Nanobody variants against a CBS domain containing protein

The target is a CBS domain containing protein from Alphaproteobacteria.

Target sequence: MTPFIAKLIERGCVTVNADSALETVVDMLVKWGIGTVVVADQNMQVLGILSERDIIRHLSKGKTLEGMKAQDLMTAKVITVDQQVTSSELMHLMTKNRIRHVPITKDKKLVGIVSIGDVVKRMLEKYERETELIKQFINS

Starting nanobody sequence: QLQLVESGGGLVQAGGSMRLSCAASRNIEYMQWGWHRQAPGKQRELVAKIVDKDRYYADSVKGRFTISRDNTKNTVYLQMNSLKVEDTAVYYCAANKVKSDDYYWGQGTQVTVSS

Folding the sequences together gives this model.
């Protein structure tokens, strides 16, 4: 397990139940200051993923949140990765599948979530570190 | 301005138990909470963290320590059982928003485990 993944697991993630009202999901997104929640069961198995973008798209069709539940709007075919994944593998996976968030599992149980922003930040930090090391070598 | 105050530290014999408390000056429900520790001459390390329903523990304390919180009291706890001399450290409560690397820290409380 890489340090990058270890930090994401330490961060954890916020979940909702499949039967959570969409109003509750919106409230949680606001209160936690996050753009995406994982829909999980009591055993922390991933059932789906639900984002601000999904909710905005729903509202843009003139629909309301009344009577709707997380399972009604979530993306149920969720690509997940285990804790052994690398940032490079994540970048390829996210780009190939055009997805912005990937739940991380351990023994088939949810332990975290990674965003494309997390991966981009990690790769920028790697390139900046490599550039600084090259500058130090050239100037020594 | 969020303020964190730790209490409950002190001297305990190896094999004993101790409960640390961290009182927050306001509502803490929608934040990450952690306990960190720093032994003499060592770097500060994460011991336990609570985020929503998730709890994380360092390998060195798994099965012995339990993090919990009481939102009605704006308090986070660390229950420490089967204490070892190696657990001797200053213990710090920390909090942050999920997307922020800006941490609020308490002053620390000393835990000393004697053999």
């Amino acid at each position: 397990m890489t340090p990058f993944i270890a930090k994401l697991i330490e961060r954890g993630c916020v979940t909702v139940n499949a039967d959570s009202a969409l109003e509750t999901v919106v409230d949680m997104l606001v209160k936690w200051g996050i753009g995406t929640v994982v829909v999980a069961d009591q055993n922390m198995q991933v059932l789906g993923i639900l984002s601000e973008r999904d909710i905005i798209r729903h509202l843009s069709k003139g629909k309301t949140l009344e009577g709707m539940k997380a399972q009604d709007l979530m993306t149920a075919k969720v690509i997940t990765v285990d804790q052994q994944v690398t940032s490079s593998e994540l970048m390829h996976l996210m780009t190939k599948n055009r997805i912005r968030h990937v739940p991380i599992t351990k023994d088939k149980k949810l332990v975290g979530i990674v965003s494309i922003g997390d991966v981009v930040k990690r790769m920028l930090e790697k390139y900046e570190r490599e550039t600084e090391l090259i500058k130090q070598f050239i100037n020594s | 301005q969020l303020q964190l105050v730790e209490s409950g530290g002190g001297l305990v014999q190896a094999g004993g138990s101790m409960r640390l408390s961290c009182a927050a000056s306001r509502n803490i429900e929608y934040m990450q909470w952690g306990w960190h520790r720093q032994a003499p001459g060592k770097q500060r390390e994460l011991v336990a963290k609570i985020v929503d329903k998730d709890r994380y523990y360092a390998d060195s304390v798994k099965g012995r320590f339990t993090i919990s919180r009481d939102n009605t009291k704006n308090t986070v706890y660390l229950q420490m059982n089967s204490l070892k001399v190696e657990d001797t450290a200053v213990y710090y409560c920390a909090a942050n928003k999920v997307k922020s690397d800006d941490y609020y820290w308490g002053q620390g409380t000393q835990v000393t485990v004697s053999s």

All structures and binding outcomes described here are computed predictions, not measurements.

The first variant, Y30M/K99T (numbered sequentially along the chain), ranks far lower than the starting design, which remains the reference. There, Tyr30 in CDR1 lies against the target's Lys31 and Trp32, while Lys99 in CDR3 only grazes target residues Gly33 to Gly35. The variant cannot be placed reliably on the target. Losing the aromatic ring seems the likelier cause, but the pair does not separate the two effects.

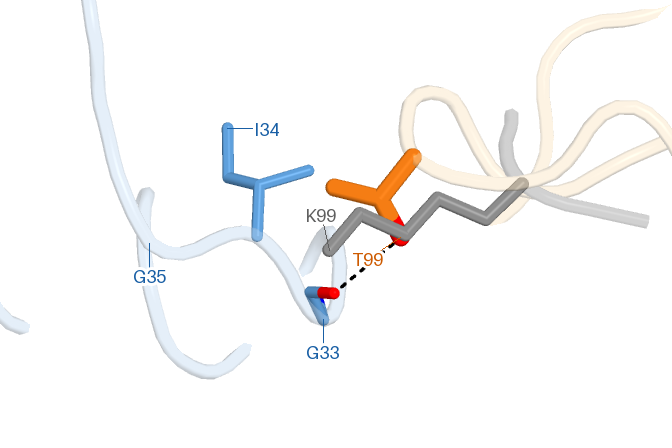
K99T near target Gly33, Ile34 and Gly35, with the old side chain in gray, the new one in orange and target residues in blue. The close-ups each come from a single predicted structure, whose polar contacts are dashed; the text follows the consensus of the predictions, so the two can differ.

With Q32E/D52L, predicted binding is sharply reduced. The binder's Asp52, in CDR2, normally sits against target Val14 and Trp32 and hydrogen bonds to the backbone of Thr15, while its Gln32, in CDR1, just brushes target Arg11. No dependable complex emerges for the variant. Leucine's side chain cannot hydrogen bond, and any attraction between the new glutamate and Arg11 is apparently not enough to rescue the pair.

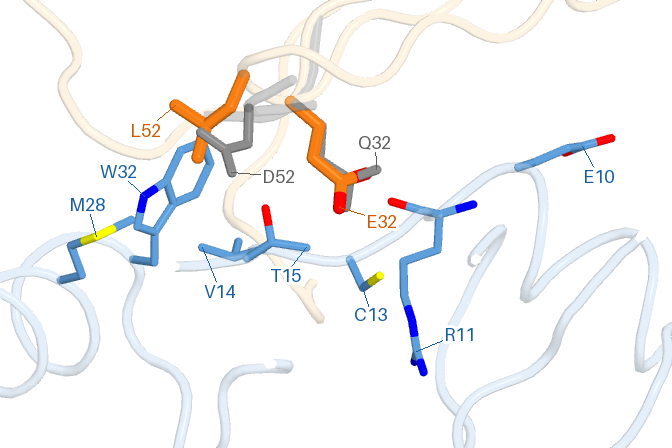
Q32E/D52L laid onto the reference pose, with target Arg11, Val14, Thr15 and Trp32.

Q32Y is far inferior by the score. The glutamine makes only glancing contact with target Arg11, yet with tyrosine the binding mode becomes uncertain. So slight a contact does not explain the drop, though the ring may be too bulky for this spot.

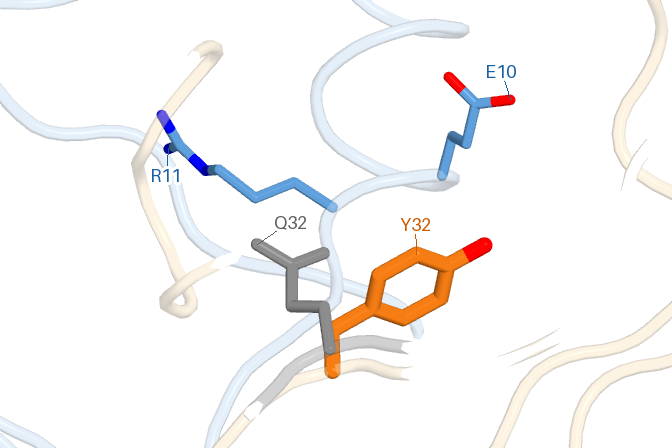
Q32Y beside target Glu10 and Arg11.

Y30N ranks far below the reference. The nanobody no longer settles convincingly on the target, and this time position 30 is the only change. Asparagine is short and polar, so it probably cannot replace a broad ring lying against the target's Trp32 indole and the aliphatic stem of Lys31.

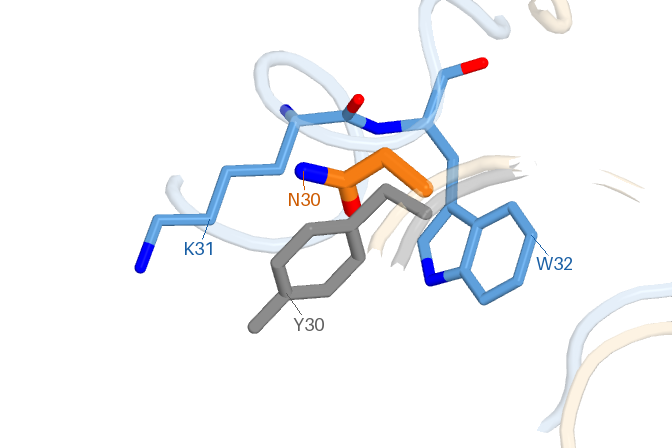
Y30N superimposed on the reference pose, next to target Lys31 and Trp32.

V51D/K53H is predicted to bind much more weakly. Both CDR2 residues make marginal contacts in the reference, Val51 with target Arg11, Cys13 and Trp32, and Lys53 with target Thr15 and Asn17. There is no trustworthy structure of the variant to inspect. A carboxylate may be costly in the valine's partly nonpolar surroundings, but the histidine could also contribute.

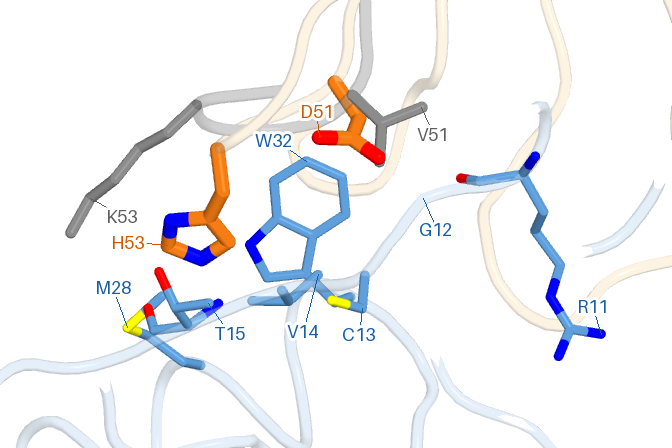
V51D/K53H laid onto the reference pose, with target Arg11, Cys13, Thr15 and Trp32.

D52I greatly reduces predicted binding. Isoleucine could in principle cover target Val14 and Trp32 as the aspartate does, but its side chain offers nothing to the Thr15 backbone, and the nanobody's placement becomes doubtful. This suggests that the polar contact matters more in this pose than extra hydrophobic surface.

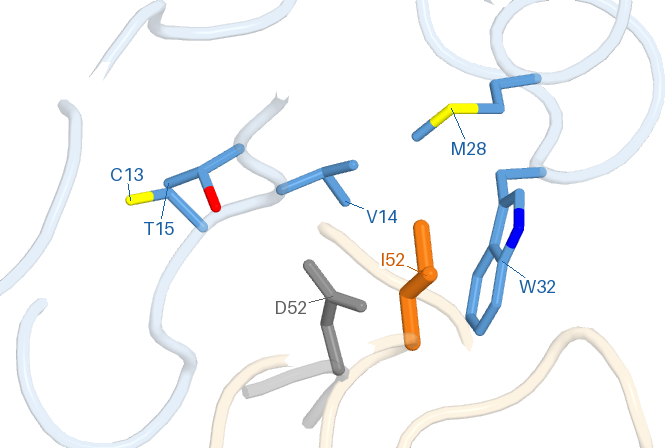
D52I among target Cys13, Val14, Thr15, Met28 and Trp32.

By the score, Y30V/K53N is much inferior to the reference. It yields no reliable arrangement of the two proteins. Valine is hydrophobic but probably too short to match the reach of Tyr30 across target Lys31 and Trp32, although the loss of the binder's peripheral Lys53 may play a part.

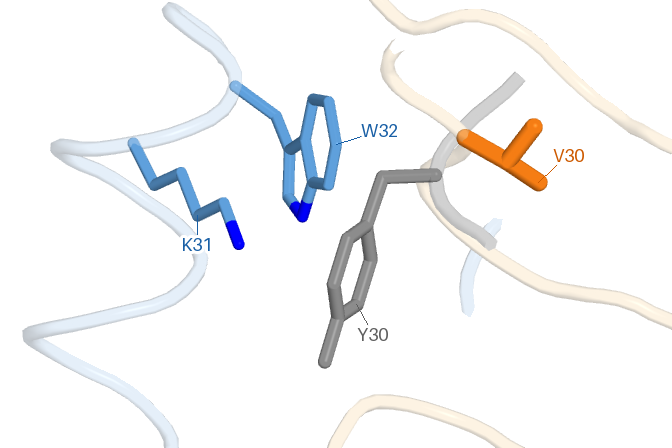
Y30V facing target Lys31 and Trp32.

D54N ranks higher and becomes the reference. This CDR2 residue keeps its hydrogen bond to the backbone of target Cys13 and now also rests against Gly12. Asparagine is nearly the same shape as aspartate, but it is neutral and can donate as well as accept hydrogen bonds, which plausibly makes it easier to seat against exposed main chain.

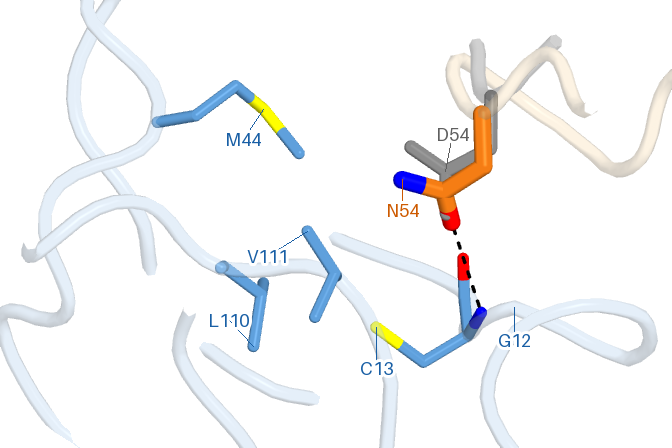
D54N with target Gly12, Cys13 and Met44.

For Y30D/V51T, predicted binding is greatly reduced. Aspartate removes the ring that covers target Lys31 and Trp32, and threonine adds a hydroxyl where Val51 skims target Glu10, Arg11, Cys13 and Trp32. The resulting complex is too uncertain to read. The outcome fits a need for the ring at position 30, but says little about threonine.

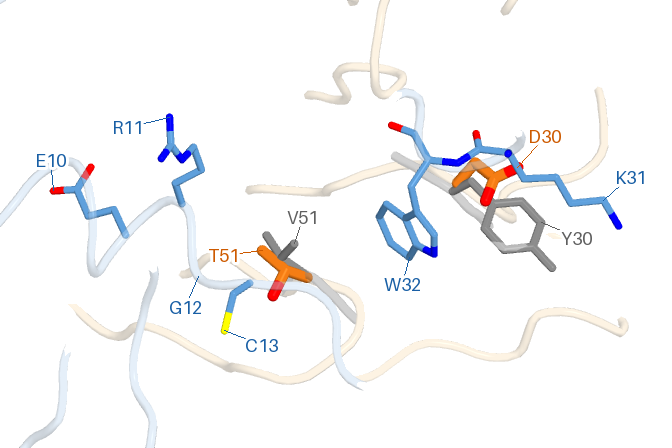
Y30D/V51T superimposed on the reference pose, with target Arg11, Cys13, Lys31 and Trp32.

N54Y/Y56K ranks far lower. In the reference, Asn54 fits against target Gly12 and Cys13, and its CDR2 neighbor Tyr56 leans on target Glu10. The variant trades a compact amide for a large ring, and a ring for a flexible cation, and finds no convincing orientation. Either substitution could be responsible.

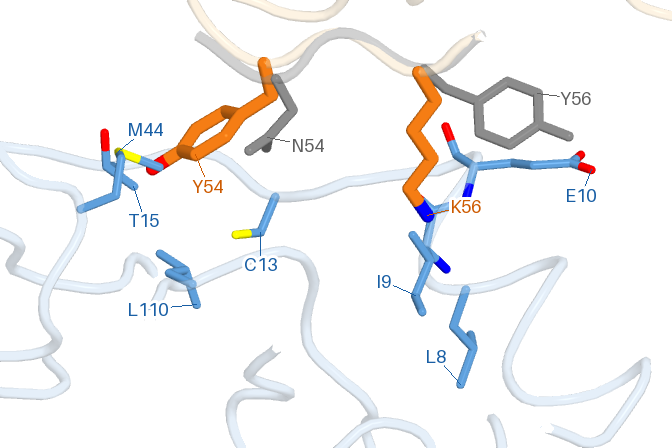
N54Y/Y56K laid onto the reference pose, near target Ile9, Glu10, Cys13 and Met44.

Y56R is predicted to bind far more weakly. Where the tyrosine lies on target Glu10, the arginine contacts Ile9 and hydrogen bonds to its backbone, and the binder's Lys49 picks up contacts with target Glu10 and Arg11. Elsewhere in CDR2, however, Asp52 lets go of target Val14 and Thr15, and Asn54 loses its bond to target Cys13. In this variant the gains apparently do not make up for those losses and the missing ring.

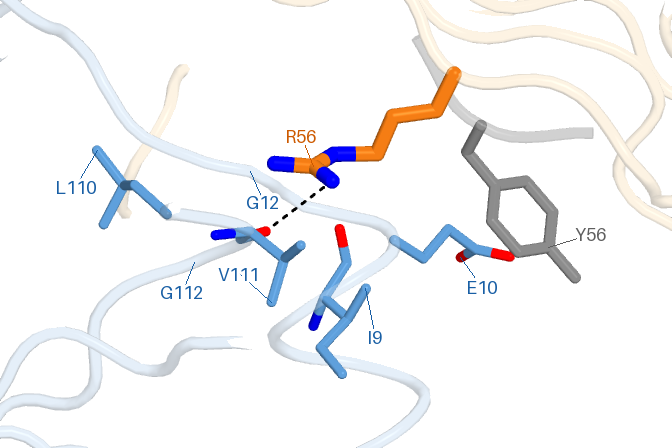
Y56R beside target Ile9, Glu10 and Val111.

N96L/V98I is far superior by the score, and both CDR3 substitutions join D54N in the reference. Asn96 has no persistent contact, whereas Leu96 lies against target Arg11. Ile98 keeps the valine's contacts with target Arg11 and Trp32 but leaves Ile34. The nanobody also shifts, so that its Gln32 hydrogen bonds to the target backbone at Glu10, and its Lys49 at Ile9 and Glu10.

The same Asp52 and Asn54 contacts are lost as with Y56R, so they are not indispensable. Nonpolar packing along the stem of target Arg11, together with the new backbone bonds, probably more than repays them, though neither substitution can be credited alone.

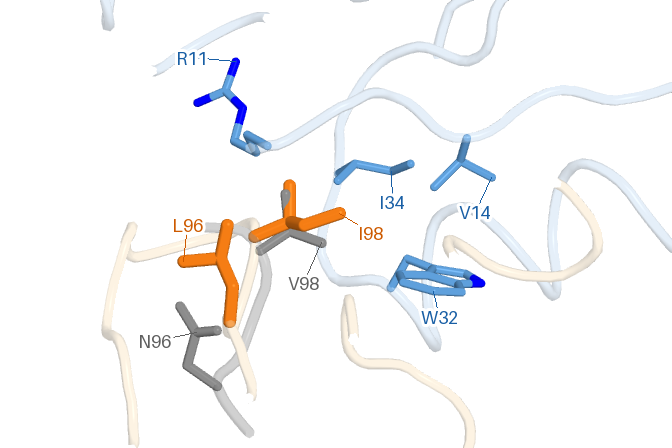
N96L/V98I with target Arg11, Val14, Trp32 and Ile34.

D101R ranks lower than this new reference. Asp101 in CDR3, which pairs with target Lys121 in the starting design, now forms a salt bridge with target Arg11 while lying near the like-charged Asp118. Arginine gives up that bridge and sits against Lys121, positive against positive. The binder's Ile98 also moves from target Arg11 to Ile34, and its Lys99 leaves target Gly33. Both repulsion and disturbed loop packing may contribute.

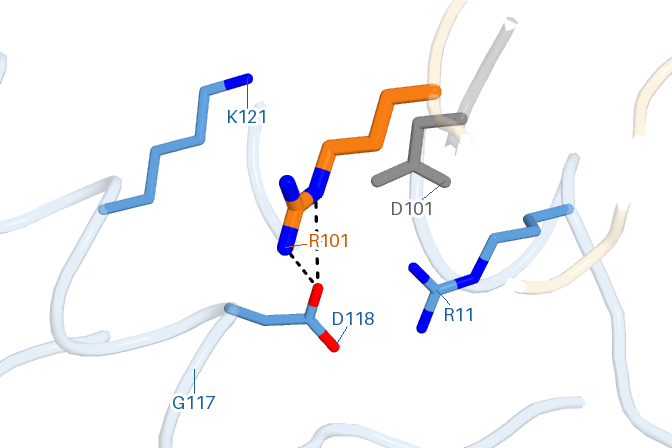
D101R among target Arg11, Asp118 and Lys121.

With K49R, predicted binding is improved, and the substitution is carried forward. The arginine, in CDR2, retains the lysine's packing against target Glu10 and its bonds to the Ile9 and Glu10 backbone, and also reaches the backbone of Val111. A guanidinium group is well suited to bridging carbonyls, which likely explains part of the gain. Nearby, Asn54 recovers its bond to target Cys13, and Tyr56 settles on target Ile9 and hydrogen bonds to Lys106. The binder's Asp101 loses both its salt bridge to target Arg11 and its proximity to Asp118.

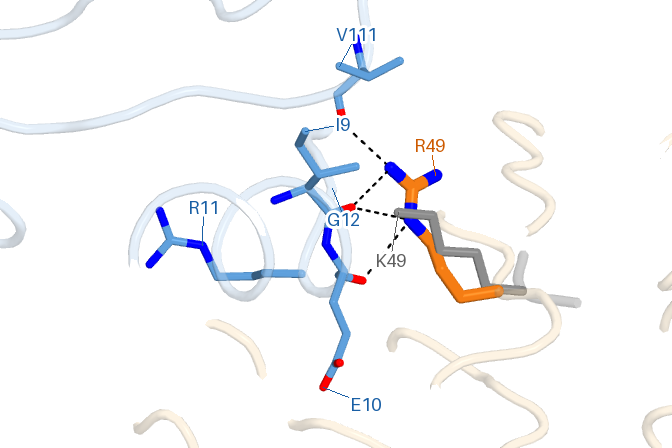
K49R with target Ile9, Glu10 and Val111.

Y103N is far inferior to the reference by the score. Tyr103 in CDR3 hydrogen bonds to target Glu10, while asparagine makes no lasting contact with the target. The amide is presumably too short to span the gap that the ring and its hydroxyl cross.

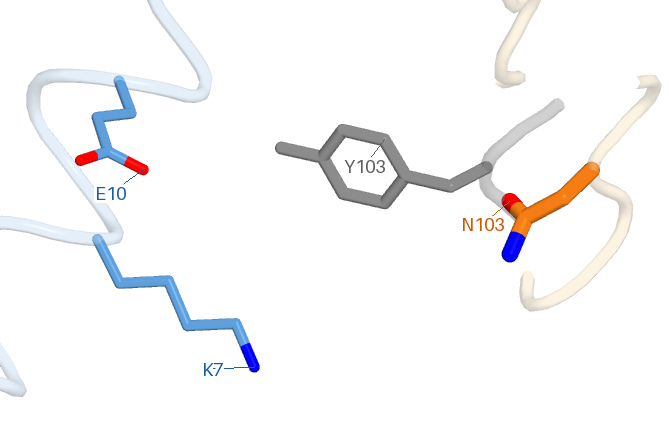
Y103N near target Lys7 and Glu10.

V51M/I98Y ranks much lower. Met51 keeps the valine's contacts with target Cys13 and Trp32 but exchanges Val14 for Gly12. Tyr98 still touches target Arg11 and Trp32, and adds Ile34 and a bond to the Gly12 backbone. The pose shifts, bringing new contacts such as a bond from binder Lys53 to target Asn17. However, the binder's Gln32 switches its backbone bond from target Glu10 to Arg11, its framework His36 leaves Glu10, and its Arg49 loses the bond to Ile9. One or both larger side chains seem to lever the nanobody away from that segment.

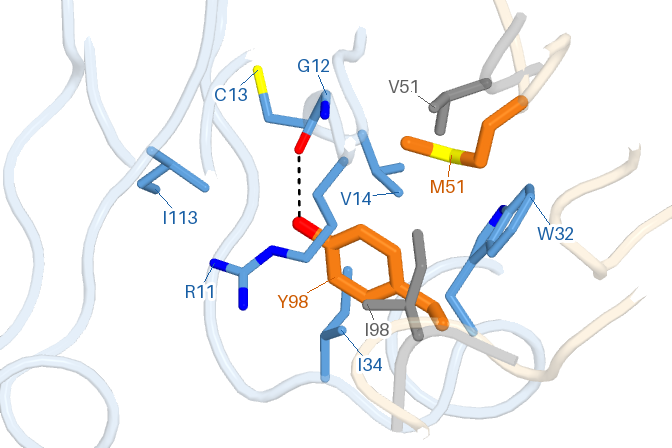
V51M/I98Y with target Arg11, Gly12, Cys13, Val14, Trp32 and Ile34.

R49K/D52N is predicted to bind more weakly than the reference. Asn52 rests on target Trp32 just as the aspartate does, but Lys49 falls short of the target's Val111 backbone. Asn54 loses its bond to target Cys13, Tyr56 loses target Ile9 and Lys106, and Asp101 returns to target Arg11 and Asp118. This mirrors K49R in reverse, so the lysine is the likelier cause, though D52N is not tested alone.

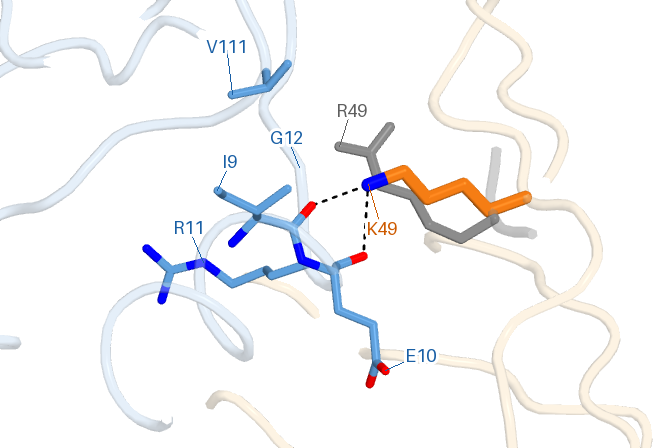
R49K beside target Ile9, Glu10 and Val111.

The best design overall is K49R/D54N/N96L/V98I, which ranks far higher than the start and has a confidently predicted interface.

Final nanobody sequence: QLQLVESGGGLVQAGGSMRLSCAASRNIEYMQWGWHRQAPGKQRELVARIVDKNRYYADSVKGRFTISRDNTKNTVYLQMNSLKVEDTAVYYCAALKIKSDDYYWGQGTQVTVSS

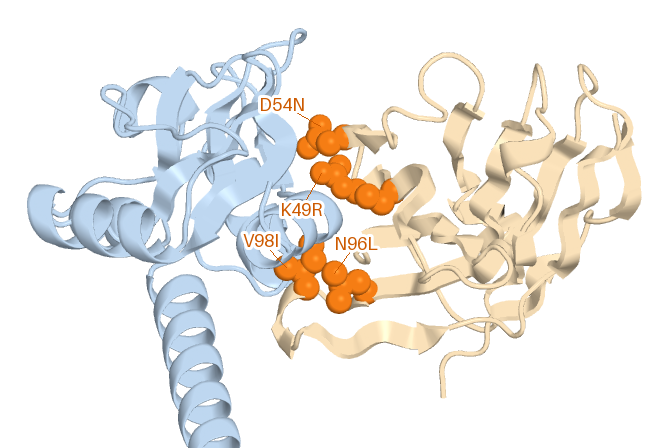
The whole final complex, with the target in pale blue, the binder in pale orange and the side chains that differ from the start as orange spheres.

Against this target, the predictions favor a binder that hydrogen bonds to exposed backbone and surrounds Glu10. Arginine at binder position 49 ties target Ile9 and Glu10 to Val111, Gln32 bonds to the Glu10 backbone, and a neutral asparagine at 54 bonds to target Cys13 and Thr15 while touching Met44. The binder's Tyr103 and framework His36 and Leu46 close in around Glu10. Its Tyr56 covers target Ile9 and Val111 and bonds to Lys106, which also forms a salt bridge with framework Asp59.

They also favor close nonpolar packing around target Arg11 and Trp32, supplied by tyrosine at binder position 30, valine at 51, and leucine and isoleucine together at 96 and 98. They argue against shortening Tyr30 or Tyr103, putting tyrosine at 32 or arginine at 56 or 101, enlarging 51 and 98 together, and, at least in the starting pose, making Asp52 hydrophobic. New contacts are not enough in themselves, and the highest-ranked designs combine this packing with a hold on the target backbone at Ile9 and Glu10.